# Designing a nanobody against a Listeria heavy metal-associated domain

The target is a heavy metal-associated domain-containing protein from Listeria monocytogenes.

Target sequence: MAEKTVYRVDGLSCTNCAGKFEKNVKQLPGVTSATVNFGASRISVEGQTTIEELEEAGAFENLIIRDDQEND

Starting nanobody, numbered sequentially like the target: QVQLVESGGRLVQTGGSLRLSCAASGDTSDVFVSGWFRQAPGKEREFVAAISWRRGHTYYADSVAGRFTISRDNAKNTVALQMNSLKPEDTAIYYCAAVSRLSKYELKTYWGQGTQVTVSS

Backbone model:
């Protein structure tokens, strides 16, 4: 079944920036859905992806993608 | 430092095609994404297309999907934008951009000088 994985998104400064990031993540191979939670600085992704691919999708928005459980 | 130089912009007719090129030089060892943006007079700069350097994944704005193709020549550190079925709405200055990783938690975006594309009716 499609699993839902949550990642931390550092640098998310505006809702328009969040929308751009979300659109790019939806274009990644293996991603079936993606939702940015702007208030929590998180993205929820269904399908298969990697932090590297997510960083590429957010690169022009200056976003850093981290494992949800990664300590600061 | 990364330097980016665009070329290929010119005047073309509606329905025509054009290929833009962007050469990257300097310390490109930490660059991982490059792409194209455009800015029409009186409008904000907007995303056009991007390509990842390692895996070659491509991303397109909805307005250009199916008409534009971004590609990268790994051996030459060049990124190209093939633009087909051009429309007057595609008229803009096109900027090459690249993102490098400065550290685990810091990124830097580099920009070229821009190349003018004009699509006449």
């Amino acid at each position: 079944m499609a699993e839902k994985t949550v990642y931390r998104v550092d640098g998310l400064s505006c809702t328009n920036c969040a929308g751009k990031f979300e659109k790019n993540v939806k274009q990644l191979p293996g991603v079936t859905s993606a939702t940015v939670n702007f208030g929590a600085s998180r993205i929820s992704v269904e399908g298969q992806t990697t932090i590297e691919e997510l960083e590429e999708a957010g690169a022009f928005e200056n976003l850093i993608i981290r494992d949800d459980q990664e300590n600061d | 430092q990364v330097q980016l130089v665009e070329s290929g912009g010119r005047l073309v007719q509606t329905g025509g095609s054009l290929r833009l090129s962007c050469a990257a030089s300097g310390d490109t060892s930490d660059v991982f994404v490059s792409g194209w943006f455009r800015q029409a007079p009186g409008k904000e700069r907007e995303f056009v297309a991007a390509i990842s350097w390692r895996r070659g994944h491509t991303y397109y704005a909805d307005s250009v999907a199916g008409r534009f193709t971004i590609s990268r020549d790994n051996a030459k550190n060049t990124v190209a934008l093939q633009m087909n079925s051009l429309k007057p709405e595609d008229t803009a200055i096109y900027y090459c951009a690249a993102v490098s990783r400065l550290s685990k938690y810091e990124l830097k975006t580099y920009w070229g000088q821009g190349t003018q594309v004009t699509v006449s009716s």

Every structure and outcome here comes from computation, and no affinity has been measured.

## V99L and K104R

In the binder's CDR3, V99 rests against target A59 and F60, while K104 grazes target I64 and E70. What happens when both grow?

Prediction: The candidate underperforms in silico, so the starting design remains the running best. R104 forms a salt bridge with target E55 and a hydrogen bond to the I65 backbone, but L99 loses F60. Leucine may fit this spot poorly.

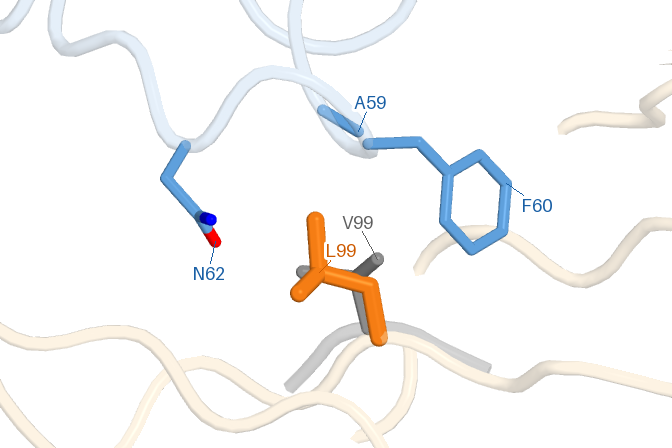
V99L near target A59, F60 and N62, with the old side chain gray, the new one orange and target residues blue. Only one of the repeated predictions is pictured each time, with dashes for its possible hydrogen bonds; some don't hold up in repeat predictions, and the text doesn't count them.

## R54Q and Y59S

In CDR2, R54 pairs with target E52, and Y59 covers target N24, Q27, L28 and A57. How do smaller, neutral replacements fare?

Prediction: The ranking is about level, and neither mutation is kept. Q54 has no stable partner, and S59 only brushes target N24 and Q27. Binder F32 gains contact with target E55, but that hardly explains why the losses cost so little.

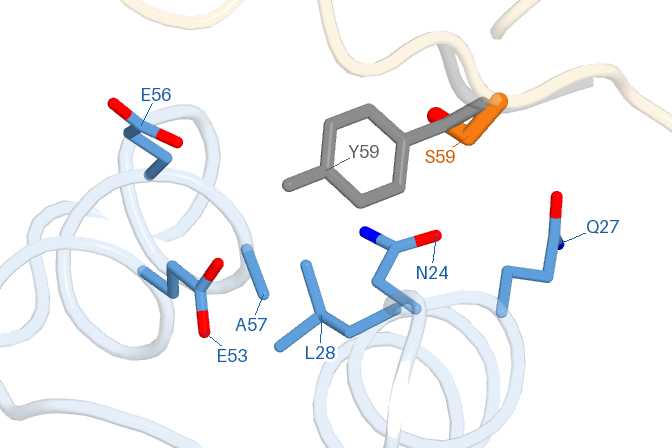
Y59S beside target N24, Q27, L28 and A57.

## V33L and V99A

V33 in CDR1 touches target E56, A59 and F60, sharing the last two with V99. Can one valine grow while the other shrinks?

Prediction: The calculation has no clear preference, so both valines stay. L33 and A99 each touch only target F60. Preserving that ring's nonpolar surroundings may matter more than the lost contacts.

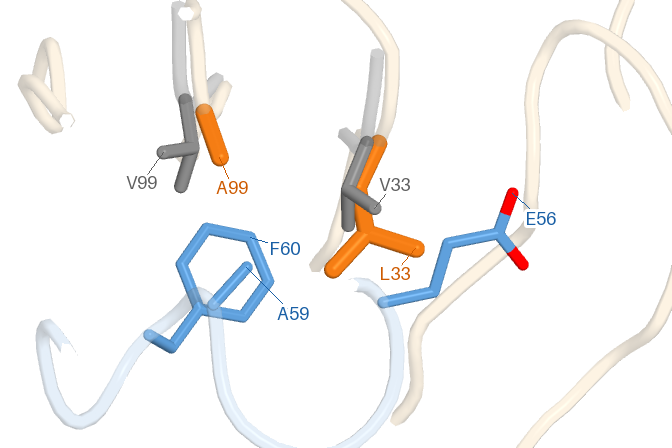
V33L and V99A around target E56, A59 and F60.

## F32V and V99R

F32 in CDR1 lies against target E56 and A59, and V99 against A59 and F60. What follows from trimming the first and charging the second?

Prediction: This candidate ranks lower and is dropped. V32 retains only target E56. R99 hydrogen-bonds to target N62 and the A59 backbone but leaves F60, and binder Y60 loses its backbone hydrogen bond to target Q27. The new polar contacts apparently cannot offset these losses.

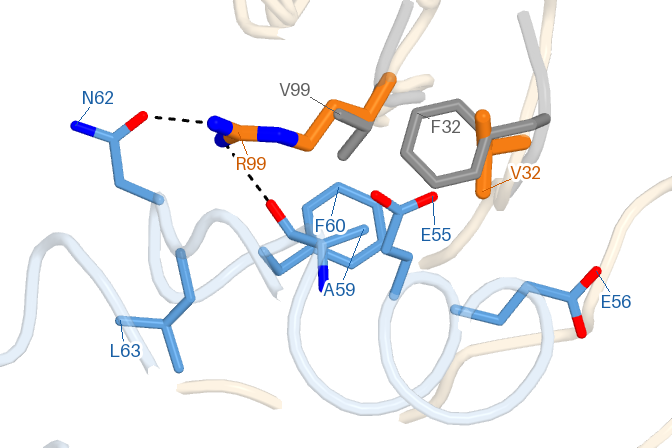
V99R and F32V near target E56, A59, F60 and N62.

## R54K, A97Q and Y105F

R54 pairs with target E52. In CDR3, A97 touches target F60, while Y105 lies on target I64 and R66 and hydrogen-bonds to E70. How does replacing all three compare?

Prediction: The calculation disfavors the set, which is discarded. K54 preserves the salt bridge, and F105 retains only target R66. Q97 scarcely reaches target F60, which gains binder F47 but loses V99 and T109. A longer, polar residue may disrupt the packing around that ring.

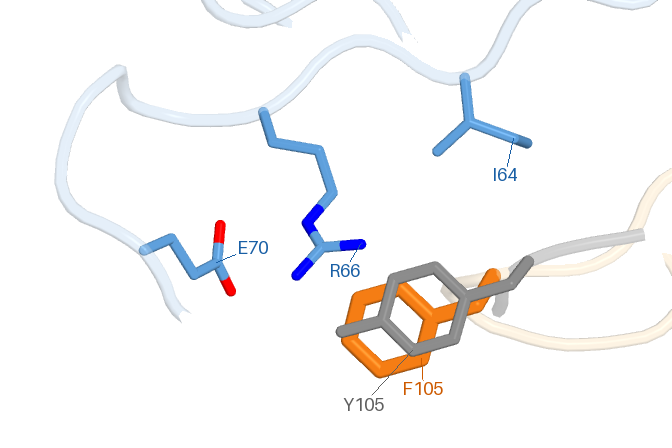
Y105F with target I64, R66 and E70.

## F32I, S34L and T109K

F32 contacts target E56 and A59. S34 in CDR1 skims target F60, and T109 in CDR3 sits against it. What do these replacements do?

Prediction: Little changes in the ranking, and none is retained. I32 keeps target A59, while L34 gains no real hold on F60. K109 still lies against F60 and hydrogen-bonds to its backbone, so lysine's long carbon chain may substitute adequately for threonine.

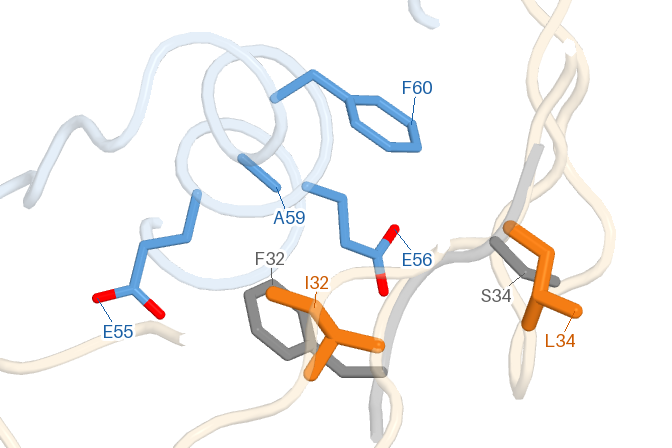
F32I and S34L near target E56, A59 and F60.

## S103T and K108Y

Neither of these CDR3 residues touches the target consistently. Does added bulk matter here?

Prediction: The candidate roughly ties with the running best and is set aside. Neither replacement finds a partner, which probably explains the tie, although binder R55 gains a salt bridge with target E52.

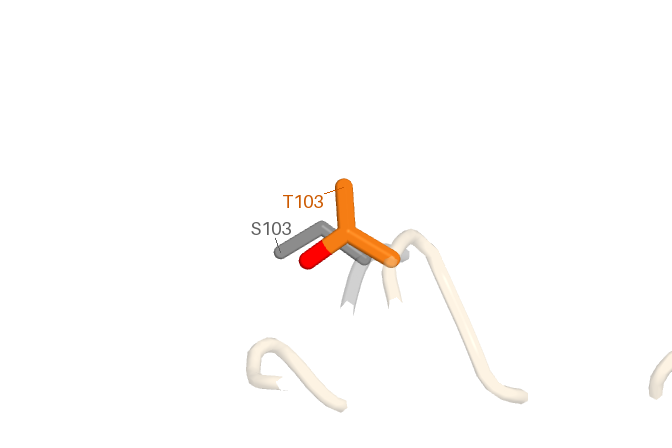
S103T, with no target residue close enough to draw.

## D30N and S103T

D30 in CDR1, like S103, has no steady target contact. What if its negative charge goes as S103 becomes threonine?

Prediction: The two designs rank similarly, so the starting design stays. Both positions remain out of contact. The bridge from binder R55 to target E52 reappears, evidently bringing little benefit.

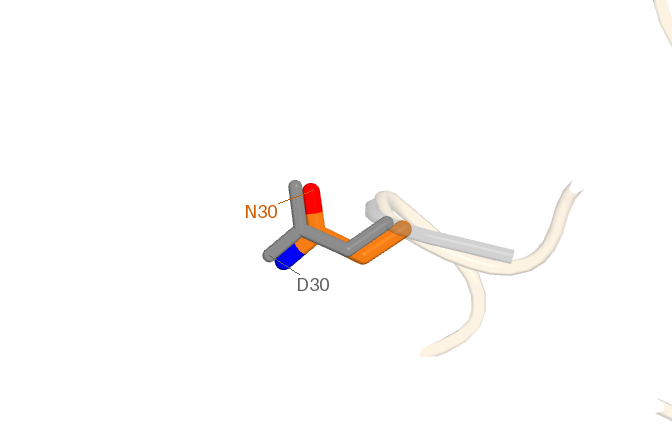
D30N, with no target residue within drawing range.

## S52R and L107H

S52 in CDR2 touches target E56, and L107 in CDR3 nestles against target N62 and I64. How do arginine and histidine compare?

Prediction: The pair underperforms in silico and is dropped. R52 forms salt bridges with target E53 and E56, while H107 keeps I64 but trades N62 for E55. Arginine may be too bulky, or histidine too polar for a site beside isoleucine.

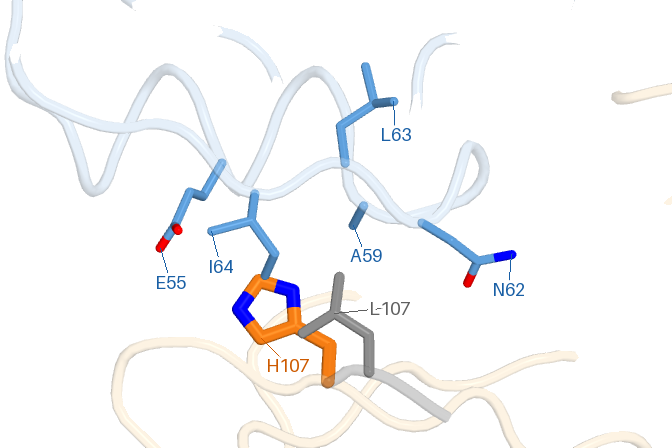
L107H among target E55, N62 and I64.

## H57N and K104R

H57 in CDR2 contacts target P29 and hydrogen-bonds to E53, while K104 grazes target I64 and E70. What comes of pairing an amide with an arginine?

Prediction: The calculation favors this candidate, which becomes the running best with both mutations. N57 keeps target P29 and the E53 hydrogen bond and adds L28, whereas R104 remains at the fringe. A snugger asparagine is a plausible cause, though it is not tested alone.

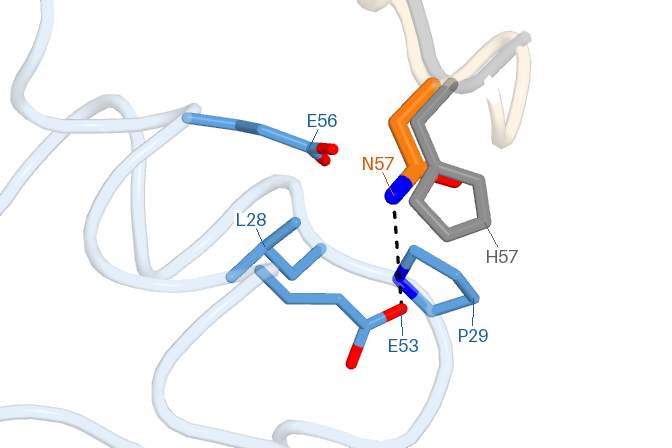
H57N beside target L28, P29 and E53.

## F32V, R55N and A97I

F32 touches target E56 and A59, and A97 touches F60. R55 in CDR2 lies along target E53 and forms a salt bridge with E56. How does this combination fare?

Prediction: It ranks far lower and is discarded. V32 hardly reaches target E56, N55 offers only a hydrogen bond to E53, and I97 still touches F60. Lost packing, a lost positive charge and crowding at position 97 could all contribute. Both F32V and a larger residue 97 also feature in earlier setbacks.

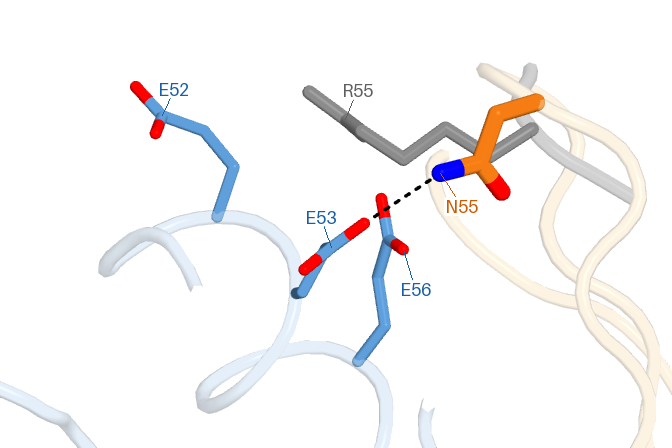
R55N facing target E52, E53 and E56.

## Y59D and R104H

Y59 spans target N24, Q27, L28 and A57, while R104 skims target I64 and E70. What do aspartate and histidine bring?

Prediction: The candidate is disfavored, leaving the running best unchanged. H104 stays marginal, and D59 only grazes target N24 and Q27. Binder N57 also loses target L28 and P29. Since the candidate with serine at 59 holds level, negative charge near an acidic helix is a likelier problem than small size.

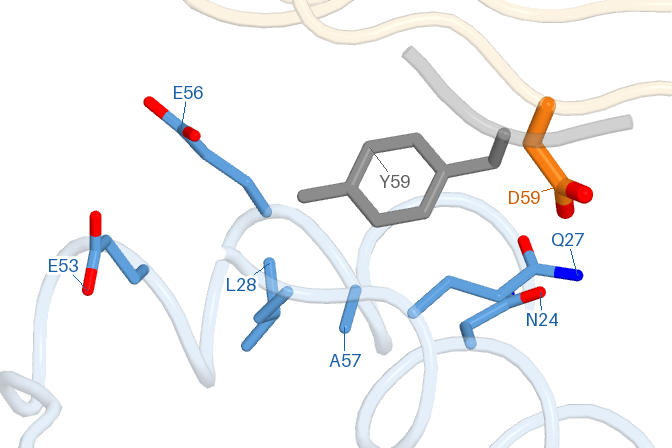
Y59D near target N24, Q27, L28, E53 and E56.

## N57D and E106Q

N57 touches target L28 and P29 and hydrogen-bonds to E53. E106 in CDR3 brushes target I64. What if one gains a negative charge and the other loses one?

Prediction: The exchange ranks lower and is not kept. Q106 remains peripheral. D57 preserves the packing but loses the hydrogen bond and sits close to target E53 and E56. Aspartate and asparagine have nearly the same shape, which points to charge repulsion.

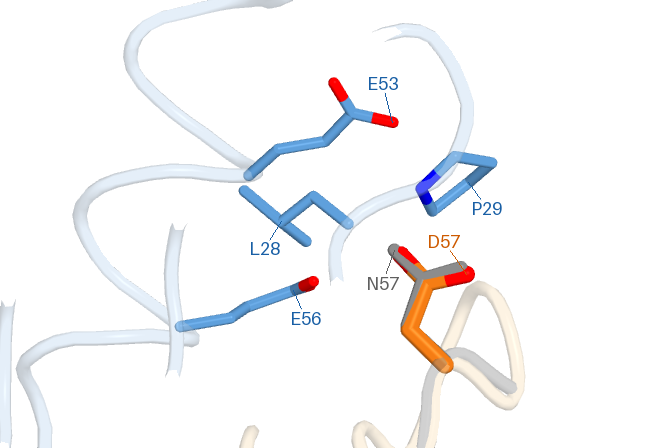
N57D with target L28, P29, E53 and E56.

## R101Q and Y105N

In CDR3, R101 forms a salt bridge with target E55, and Y105 now rests on target R66. Can amides take their places?

Prediction: The result is roughly a draw, so both original residues stay. Q101 scarcely touches target E55, while N105 hydrogen-bonds to R66. Either the original contacts contribute little, or the gains and losses cancel.

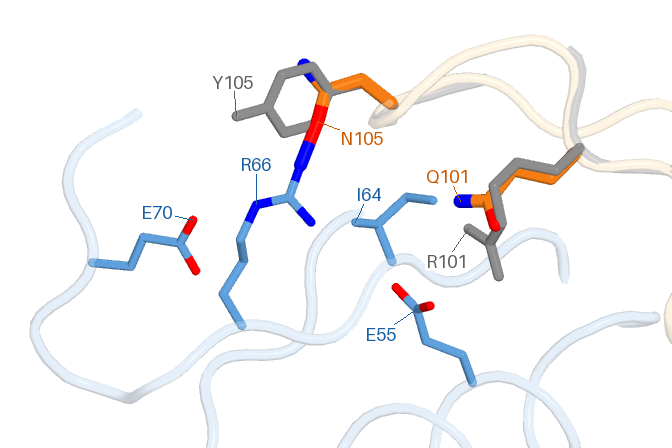
Y105N and R101Q near target E55, I64, R66 and E70.

## Y59F and L107F

Y59 covers target N24, Q27, L28 and A57, and L107 meets target N62 and I64. How does phenylalanine do at both sites?

Prediction: It outperforms the running best by a wide margin in silico, and both mutations are carried forward. F59 trades target Q27 for E56, F107 keeps N62 and I64, and binder S52 and N57 gain hydrogen bonds to target E56. Losing the hydroxyl may let CDR2 settle better, or the larger residue 107 may cover more nonpolar surface.

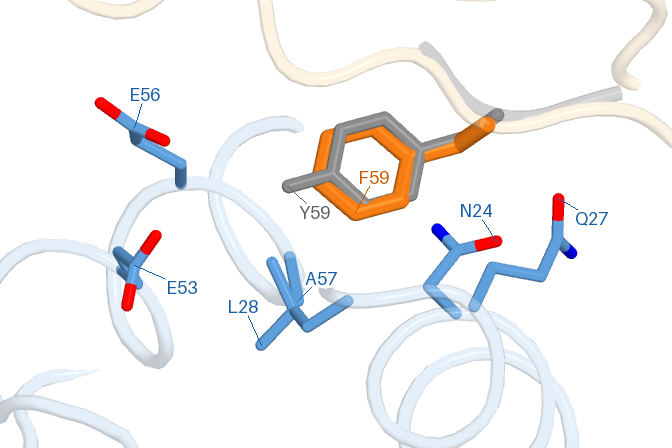
Y59F against target N24, L28, E56 and A57.

## S34M and Y105R

S34 skims target F60, and Y105 now lies on target I64. What do longer, flexible side chains do here?

Prediction: The ranking barely moves, and neither mutation is adopted. M34 still only brushes target F60. R105 approaches the positive target R66, and binder R104 loses a bridge to target E55 present in the running best. The contacts do not explain why this is tolerated.

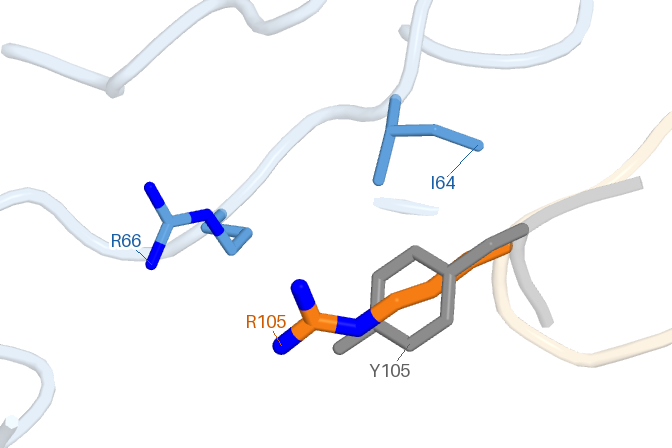
Y105R near target I64 and R66.

## S34M, Y105R and E106R

S34 again starts at the edge of target F60 and Y105 on I64, while E106 now has no steady partner. Does adding a charge reversal alter the picture?

Prediction: This candidate also ranks about level and is set aside. M34 remains marginal and R106 out of contact. R105 forms a salt bridge with target D10 but stays near R66, so attraction and repulsion may partly cancel.

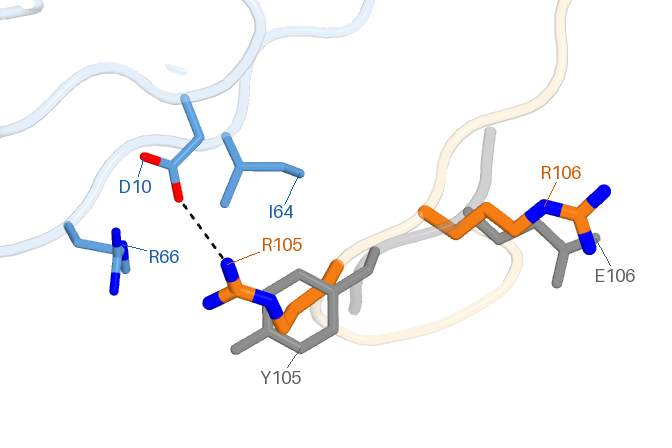
Y105R and E106R near target D10, I64 and R66.

## D30H, W53V and F107M

D30 in CDR1 and W53 in CDR2 have no lasting target contacts, while F107 lies against target N62 and I64. How does changing all three compare?

Prediction: The candidate ranks higher and becomes the running best. H30 and V53 stay out of contact, and M107 keeps the same partners. Flexible methionine may fit more closely, or the other mutations may influence loop shape, but the contacts do not settle it.

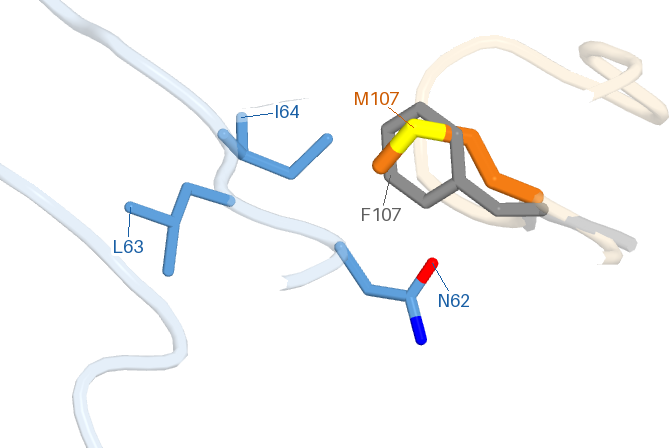
F107M beside target N62, L63 and I64.

## What this target wants from a binder

The overall best carries D30H, W53V, H57N, Y59F, K104R and L107M. It ranks far above the starting design, with a confidently predicted interface.

Final sequence: QVQLVESGGRLVQTGGSLRLSCAASGDTSHVFVSGWFRQAPGKEREFVAAISVRRGNTFYADSVAGRFTISRDNAKNTVALQMNSLKPEDTAIYYCAAVSRLSRYEMKTYWGQGTQVTVSS

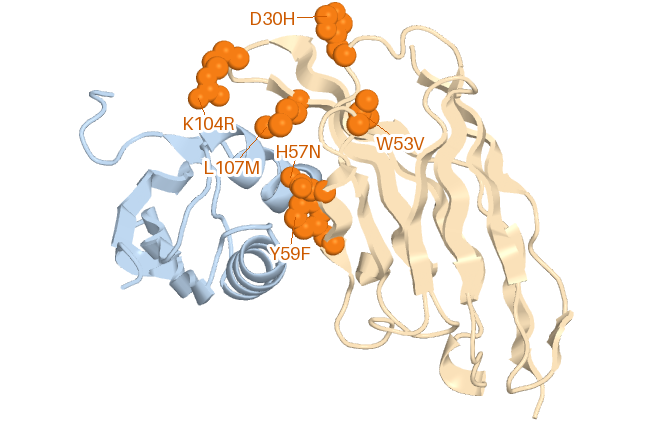
The final complex, with the target pale blue, the binder pale orange and side chains that differ from the start as orange spheres.

The predictions favor a mostly nonpolar pocket around target F60, built from binder V33, F37, A50, A97, V99 and T109, with F32 on neighboring A59. They favor keeping positions 97 and 99 small, since every candidate enlarging either ranks lower, as do both containing F32V.

Along the target's acidic helix, they favor hydrogen-bond donors and positive charges: binder S52, R55 and N57 facing target E53 and E56, and R101 and R104 facing E55. Aspartate at binder position 57 or 59 is best avoided, and extra salt bridges alone do not reliably raise the ranking.

They also favor hydrophobic side chains at two further sites: phenylalanine at binder 59 against target L28 and A57, and methionine or phenylalanine at binder 107 against target N62 and I64. Binder positions 34, 103 and 108 appear permissive. Because every candidate combines mutations, these preferences remain inferences from computed patterns.